Student: How does a binder hold an exposed strand, with backbone groups that need hydrogen bonds and greasy side chains that need cover? That is the problem at this site on a GntR family transcriptional regulator.

The target sequence is: MIVVDSTSPVPPFEQLRAQLARQIQDHTLAVGTKLPTIRRLAADLGLAVNTVGRAYRELEEAGLIETRGPAGSFVSAAGGQGRERARRAAAEYATVIASVGIDTGEALRIVQAALTNGTAVSPPSSLSTAHVPDGDPDA

The starting 65-residue minibinder is: SRRRILRRWKKQLAPLFKSKKEKRELKRLFRRFRKSGSLKEVFRYIPEFLRKNAGGRKFRVVPIQ

This is the structural model for those sequences.
Amino acid sequence: MIVVDSTSPVPPFEQLRAQLARQIQDHTLAVGTKLPTIRRLAADLGLAVNTVGRAYRELEEAGLIETRGPAGSFVSAAGGQGRERARRAAAEYATVIASVGIDTGEALRIVQAALTNGTAVSPPSSLSTAHVPDGDPDA
Amino acid sequence: SRRRILRRWKKQLAPLFKSKKEKRELKRLFRRFRKSGSLKEVFRYIPEFLRKNAGGRKFRVVPIQ
Repeated sequence: MIVVDSTSPVPPFEQLRAQLARQIQDHTLAVGTKLPTIRRLAADLGLAVNTVGRAYRELEEAGLIETRGPAGSFVSAAGGQGRERARRAAAEYATVIASVGIDTGEALRIVQAALTNGTAVSPPSSLSTAHVPDGDPDA
Repeated sequence: SRRRILRRWKKQLAPLFKSKKEKRELKRLFRRFRKSGSLKEVFRYIPEFLRKNAGGRKFRVVPIQ
């Protein structure tokens, strides 16, 4: 199910893209599910064809869907495994953490920092700020 | 399964509605079909629910199946 709010500050293509991506990753849309044509979905949502086309292109670039020529677009087998890949990576991380003797609390802080750094909205210009702030004159 | 899909639809809609009244109406909508009714039948009521609870918003809803 796709729900688009035309009065939202979030662009319609991003609302569409995010909802499809989430449903593919959580298996609400099964691998091999055929998506509506761009033209049909645009008509049903009251969106421009280019708006829906952008969402489909971004999903394909992310590996979540694949286009099979005139047969249409389908949920990709690679895209439907995002949660399983994340689980496997977490298990590998836990093995490394145990081998070096880092406790669970620190392991969680390391992961949180990595996720924040990878998903931060503002670029970290703080390297410049960290080197420039009013220095301790006693240093 | 139908119960899993209904739960996911309810979870998808819940963030759109913050008032206690809207949350009660949402729960009532999905409770009606918990034991019976097809997914297609449930989906016919979702657009009406969204219109009643839009609060000045404009929703468009499409099934993906």

Tutor: Every structure and binding verdict here is computed, not measured. The binder's strand pairs with the target's, with backbone hydrogen bonds from binder Lys58, Arg60 and Val62 to target Ser6, Val4 and Ile2. The binder's first and third helices gather around target Met1. Each step is compared with the reference, the best design so far.

Student: Is the variant with Phe43 to Val and Ile64 to Met worse at binding than the start?

Tutor: Yes, it is predicted to be worse. Binder Phe43, in the third helix, lies against target Met1, while binder Ile64, in the tail, meets target Ile2, Leu29 and Pro36. The variant has no reliable placement, and either mutation could be disturbing a nonpolar fit.

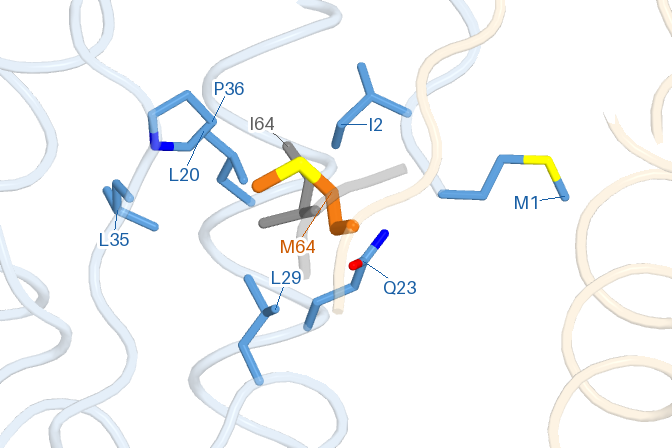
Ile64 to Met near target Ile2, Leu29 and Pro36, with the old side chain gray, the new one orange and target residues blue. Only one of the repeated predictions is pictured each time, with dashes for its possible hydrogen bonds; only those that persist from model to model count as bonds in the text.

Student: How would you classify the effect of Arg57 to Lys?

Tutor: Predicted binding is greatly decreased. This binder loop residue only grazes target Asp5 and Thr7, and lysine keeps its charge, yet the complex becomes uncertain. Those light contacts do not explain such a loss.

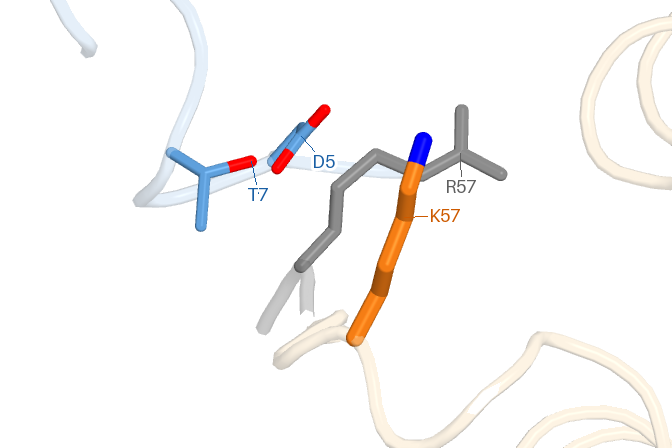
Arg57 to Lys beside target Asp5 and Thr7.

Student: Does Leu50 to Tyr make the binder stickier?

Tutor: No, it is modelled as far less sticky. Leu50, in the binder's third helix, just brushes target Val3. A larger ring with a hydroxyl may not fit there, though no dependable pose shows this.

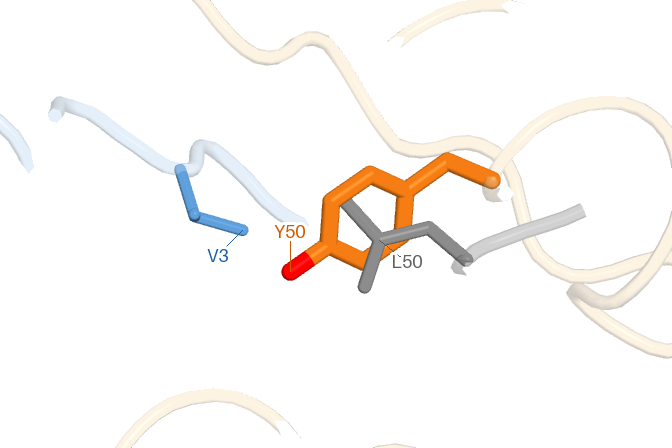
Leu50 to Tyr beside target Val3.

Student: Is binding worse with Arg8 to Ser and Arg60 to Lys?

Tutor: No, it is predicted to be better, and this becomes the reference. In the binder's first helix, Ser8 keeps the hydrogen bond and packing with target Thr28 but gives up arginine's salt bridge and hydrogen bond to target Asp26. Binder Lys60 still pairs with target Val4 and rests on Leu45. The contacts offer no clear reason for the gain.

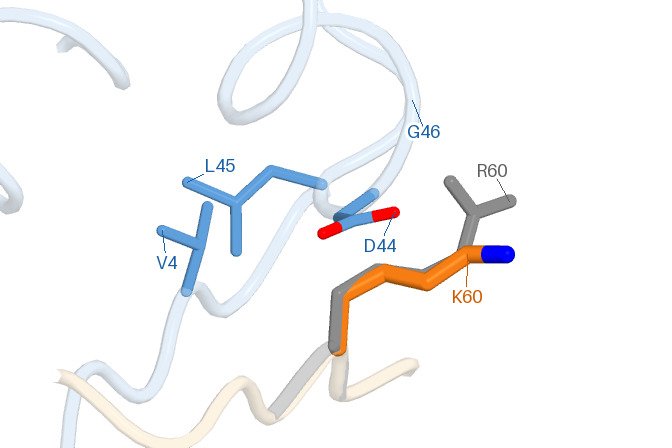
Arg60 to Lys near target Val4, Asp44 and Leu45.

Student: Do Arg57 to Lys and Val61 to Lys increase binding, decrease it or leave it unchanged?

Tutor: They sharply decrease predicted binding, leaving no credible pose. In the reference, binder Arg57 leans on target Asp5, and binder Val61 covers target Met1 and Val3. Burying a charge there is probably costly, but the mutation at 57 is already very damaging alone.

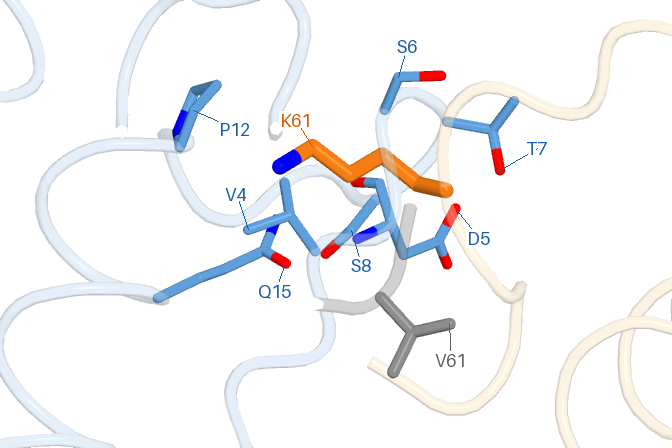
Val61 to Lys, laid onto the earlier design's pose, with target Val4, Asp5 and Ser6.

Student: Is the binder stickier with Lys58 to Arg and Lys60 to Leu?

Tutor: No, it is expected to be much less sticky. Binder Lys58 hydrogen-bonds to target Ser6 and touches Thr7, while binder Lys60 pairs with target Val4. These bonds use the binder's backbone, so the new residues could in principle keep them, but the variant cannot be placed reliably and the cause stays open.

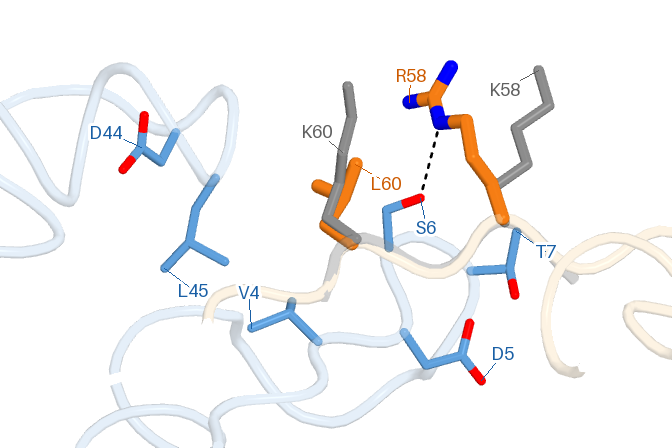
Lys58 to Arg and Lys60 to Leu near target Val4, Ser6, Thr7 and Leu45.

Student: Is changing Lys60 back to Arg worse than the reference?

Tutor: No, predicted binding is comparable, and Lys60 stays. Both residues bond to the backbone of target Val4 and lie against Leu45. This variant differs from the start only by Ser8, which suggests that serine accounts for the earlier gain.

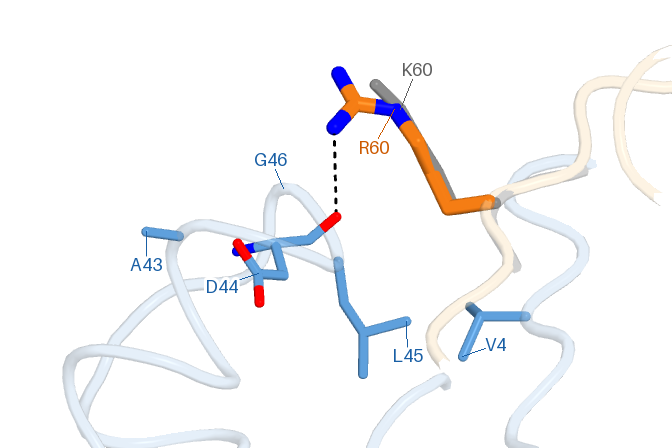
Lys60 to Arg near target Val4, Asp44 and Leu45.

Student: What is the effect of Gln12 to Ser with Val62 to Met?

Tutor: Computed binding is greatly decreased. Gln12, in the binder's first helix, hydrogen-bonds to target Gln19 and the Met1 backbone. Binder Val62 sits against target Leu41, Asp44 and Leu45. Serine may be too short or methionine too long, but no trustworthy structure emerges to decide.

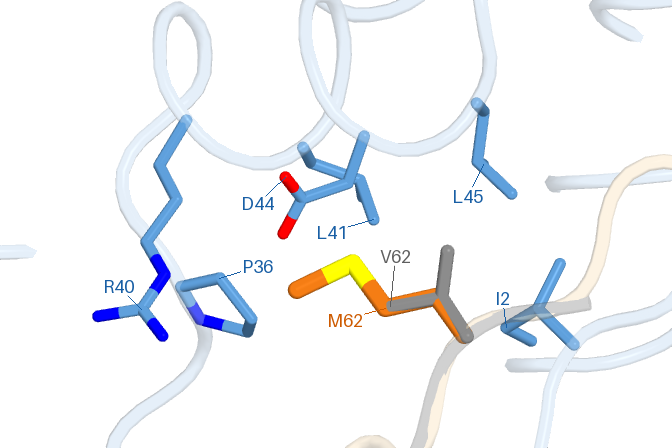
Val62 to Met among target Ile2, Leu41, Asp44 and Leu45.

Student: Do Gln12 to Trp and Lys58 to Leu make it stickier?

Tutor: No, far less sticky in the prediction, with no settled pose. Tryptophan could crowd the space that glutamine occupies by target Met1 and Gln19, while leucine brings a greasy group beside polar target Ser6 and Thr7. Either could be responsible.

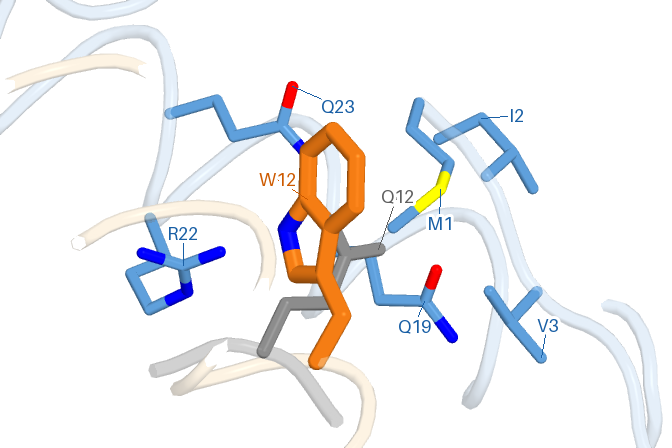
Gln12 to Trp, laid onto the earlier design's pose, near target Met1 and Gln19.

Student: Is the Ile64 to Leu variant worse at binding?

Tutor: No, it is predicted to be better, and Leu64 joins the reference. It keeps the contacts with target Ile2, Leu29 and Pro36 and also reaches Met1. Leucine is the same size but branches farther from the backbone, which may suit the shape of this nonpolar patch.

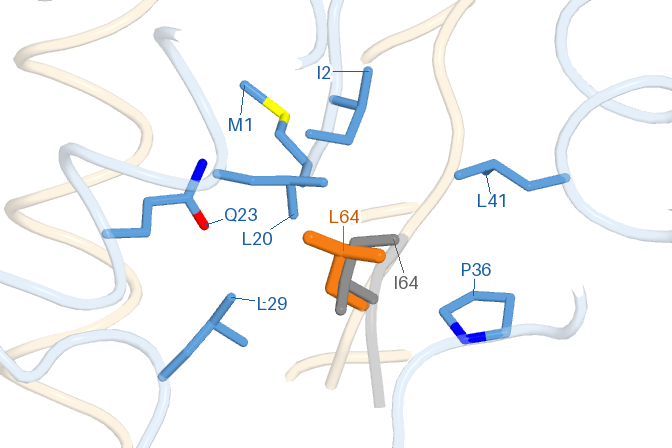
Ile64 to Leu among target Met1, Ile2, Leu29 and Pro36.

Student: How would you classify Lys11 to Glu with Pro63 to Arg?

Tutor: Predicted binding is increased, and both are carried forward. In the binder's first helix, Lys11 only skims target His131, whereas Glu11 forms a salt bridge with target Arg22. In the binder's tail, Pro63 hardly meets target Met1, and Arg63 has no lasting contact. Binder Val61 also slips off target Val3. The charge pair is a plausible cause, but removing proline's backbone constraint could matter too.

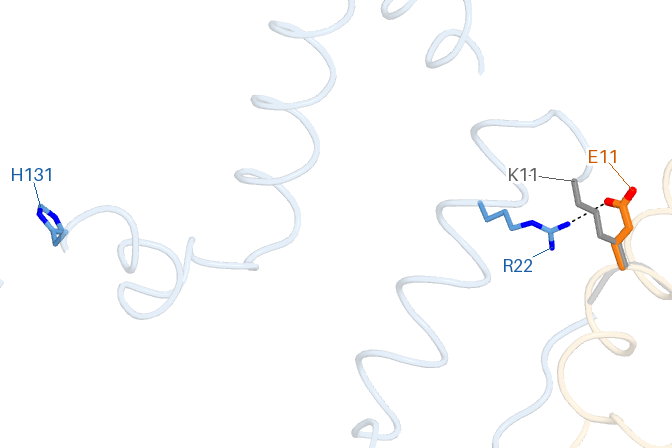
Lys11 to Glu with target Arg22 and His131.

Student: Do Leu50 to Tyr and Phe59 to Tyr add stickiness?

Tutor: No, modelled binding is far weaker and the pose is uncertain. Binder Phe59, in the strand, covers target Val3 and Asp5, where an added hydroxyl might be awkward. But Tyr50 is already very harmful alone, so Tyr59 cannot be judged.

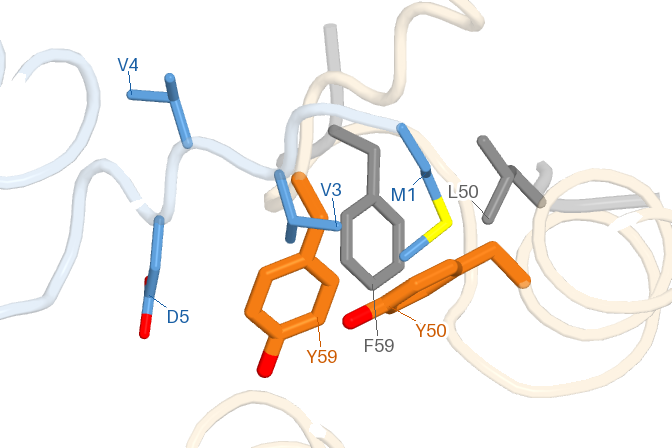
Leu50 to Tyr and Phe59 to Tyr near target Met1, Val3 and Asp5.

Student: Is the variant with Gln12 to Asp and Phe43 to Tyr worse?

Tutor: Yes, it is predicted to be far worse. Binder Asp12 gains a salt bridge to target Arg22 and a hydrogen bond to Gln23, and binder Tyr43 bonds to the target Met1 backbone. However, glutamine's hydrogen bonds disappear and, among other shifts, binder Ile46 and Phe59 leave target Met1 and Val3, respectively. The new polar contacts apparently fail to repay those losses.

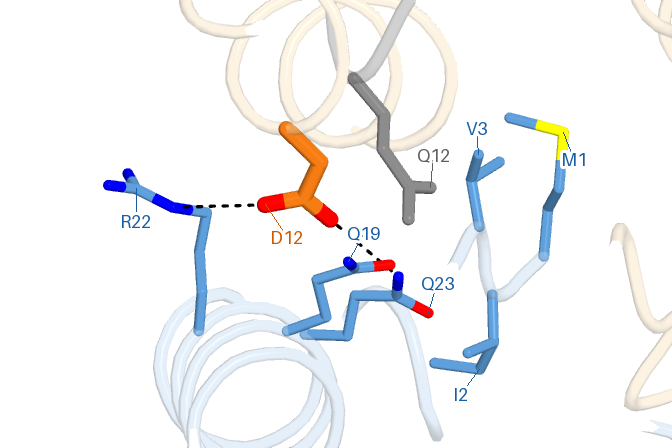
Gln12 to Asp near target Met1, Gln19, Arg22 and Gln23.

Student: Which way does binding move with Lys58 to Ser and Phe59 to Asp?

Tutor: It is predicted to decrease greatly, with no convincing placement. Aspartate removes the ring covering target Val3 and would put a negative charge near target Asp5. That seems unfavorable, though serine may also lose lysine's packing against target Thr7.

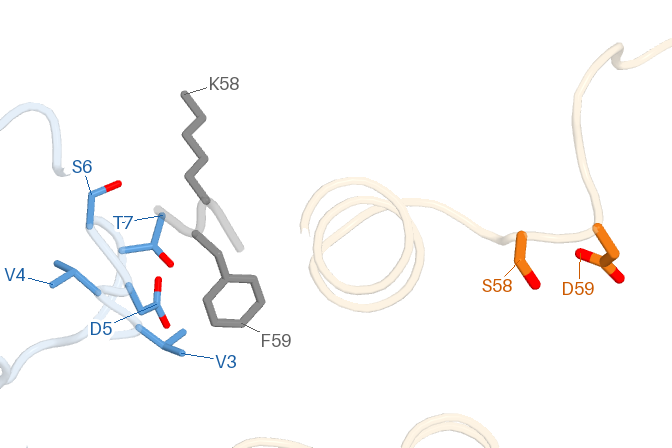
Lys58 to Ser and Phe59 to Asp, laid onto the earlier design's pose, along target Val3 through Thr7.

Student: Does Ile46 to Val make the binder stickier?

Tutor: No, it is modelled as about equally sticky, so Ile46 stays. The shorter side chain in the third helix scarcely reaches target Met1, and binder Gln12 loses its packing there too. Binder Ser8 trades packing against target Thr28 for hydrogen bonds to Arg22 and Asp26, which may compensate.

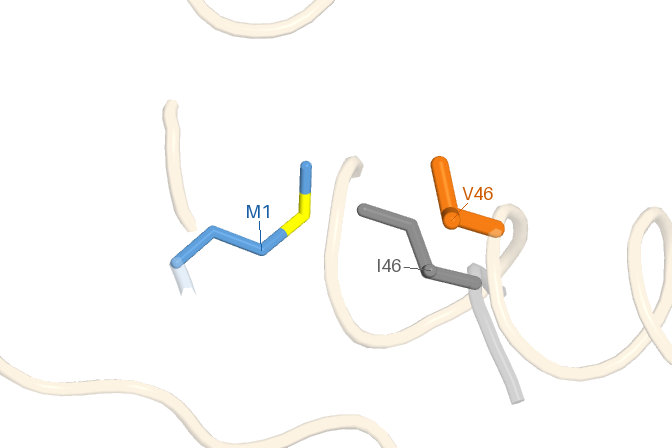
Ile46 to Val beside target Met1.

Student: Is Trp9 to Val worse than the reference?

Tutor: Yes, predicted binding is far worse. Both side chains touch target Met1 from the binder's first helix, but valine offers much less surface and may support the helix less well. Binder Glu11 also ends up near target Asp26, a possible repulsion.

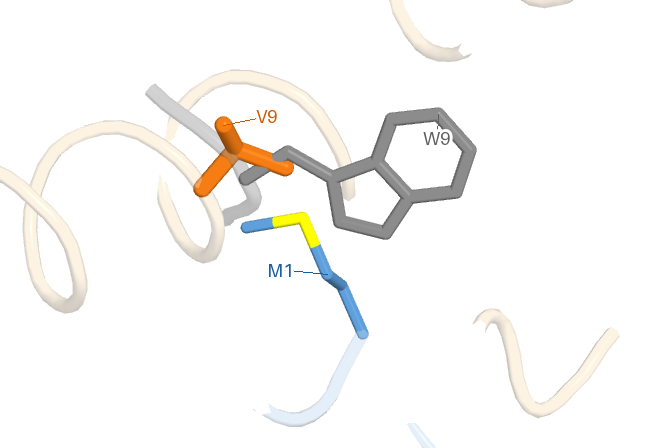
Trp9 to Val beside target Met1.

Student: How would you classify Gln12 to Leu with Lys23 to Leu?

Tutor: Predicted binding is essentially unchanged, and neither is kept. Binder Leu12 loses glutamine's hydrogen bonds but nestles against target Met1, Val3 and Gln19, so nonpolar packing may substitute for them. Position 23, in the binder's second helix, makes no persistent target contact either way.

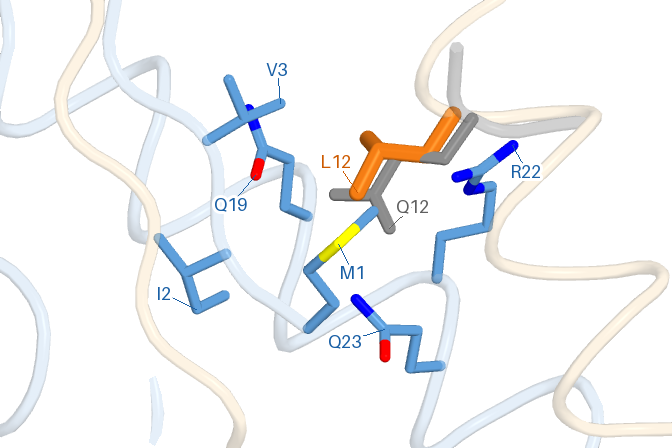
Gln12 to Leu near target Met1, Val3 and Gln19.

Student: Which design comes out best overall?

Tutor: The one carrying Arg8 to Ser, Lys11 to Glu, Arg60 to Lys, Pro63 to Arg and Ile64 to Leu. It is predicted to bind far better than the start, with a confidently modelled interface.

Its sequence is: SRRRILRSWKEQLAPLFKSKKEKRELKRLFRRFRKSGSLKEVFRYIPEFLRKNAGGRKFKVVRLQ

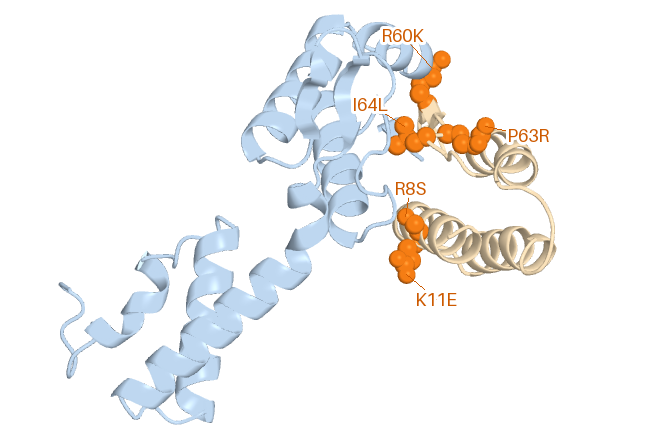
The final complex, with the target pale blue, the binder pale orange and the mutated side chains as orange spheres.

Student: So what does this target want from a binder?

Tutor: The predictions favor a paired strand, with binder positions 58, 60 and 62 bonding to the backbone of target Ser6, Val4 and Ile2. Along that stretch of the binder they favor Arg57, Lys58, either lysine or arginine at 60, and nonpolar Phe59, Val61 and Val62, followed by Leu64 against target Ile2, Leu29 and Pro36.

They also favor enclosing target Met1 with binder Trp9, Leu13, Phe43 and isoleucine or valine at 46, plus glutamine or perhaps leucine at 12. At the edge, a small serine suits binder position 8, and Glu11 faces target Arg22, though its benefit is not separated from that of binder Arg63.

They disfavor valine at binder position 9, tyrosine at 50 and lysine at 57. Less certainly, since those mutations come in pairs, they warn against charges at 12, 59 and 61, beside the target's nonpolar Met1 and Val3.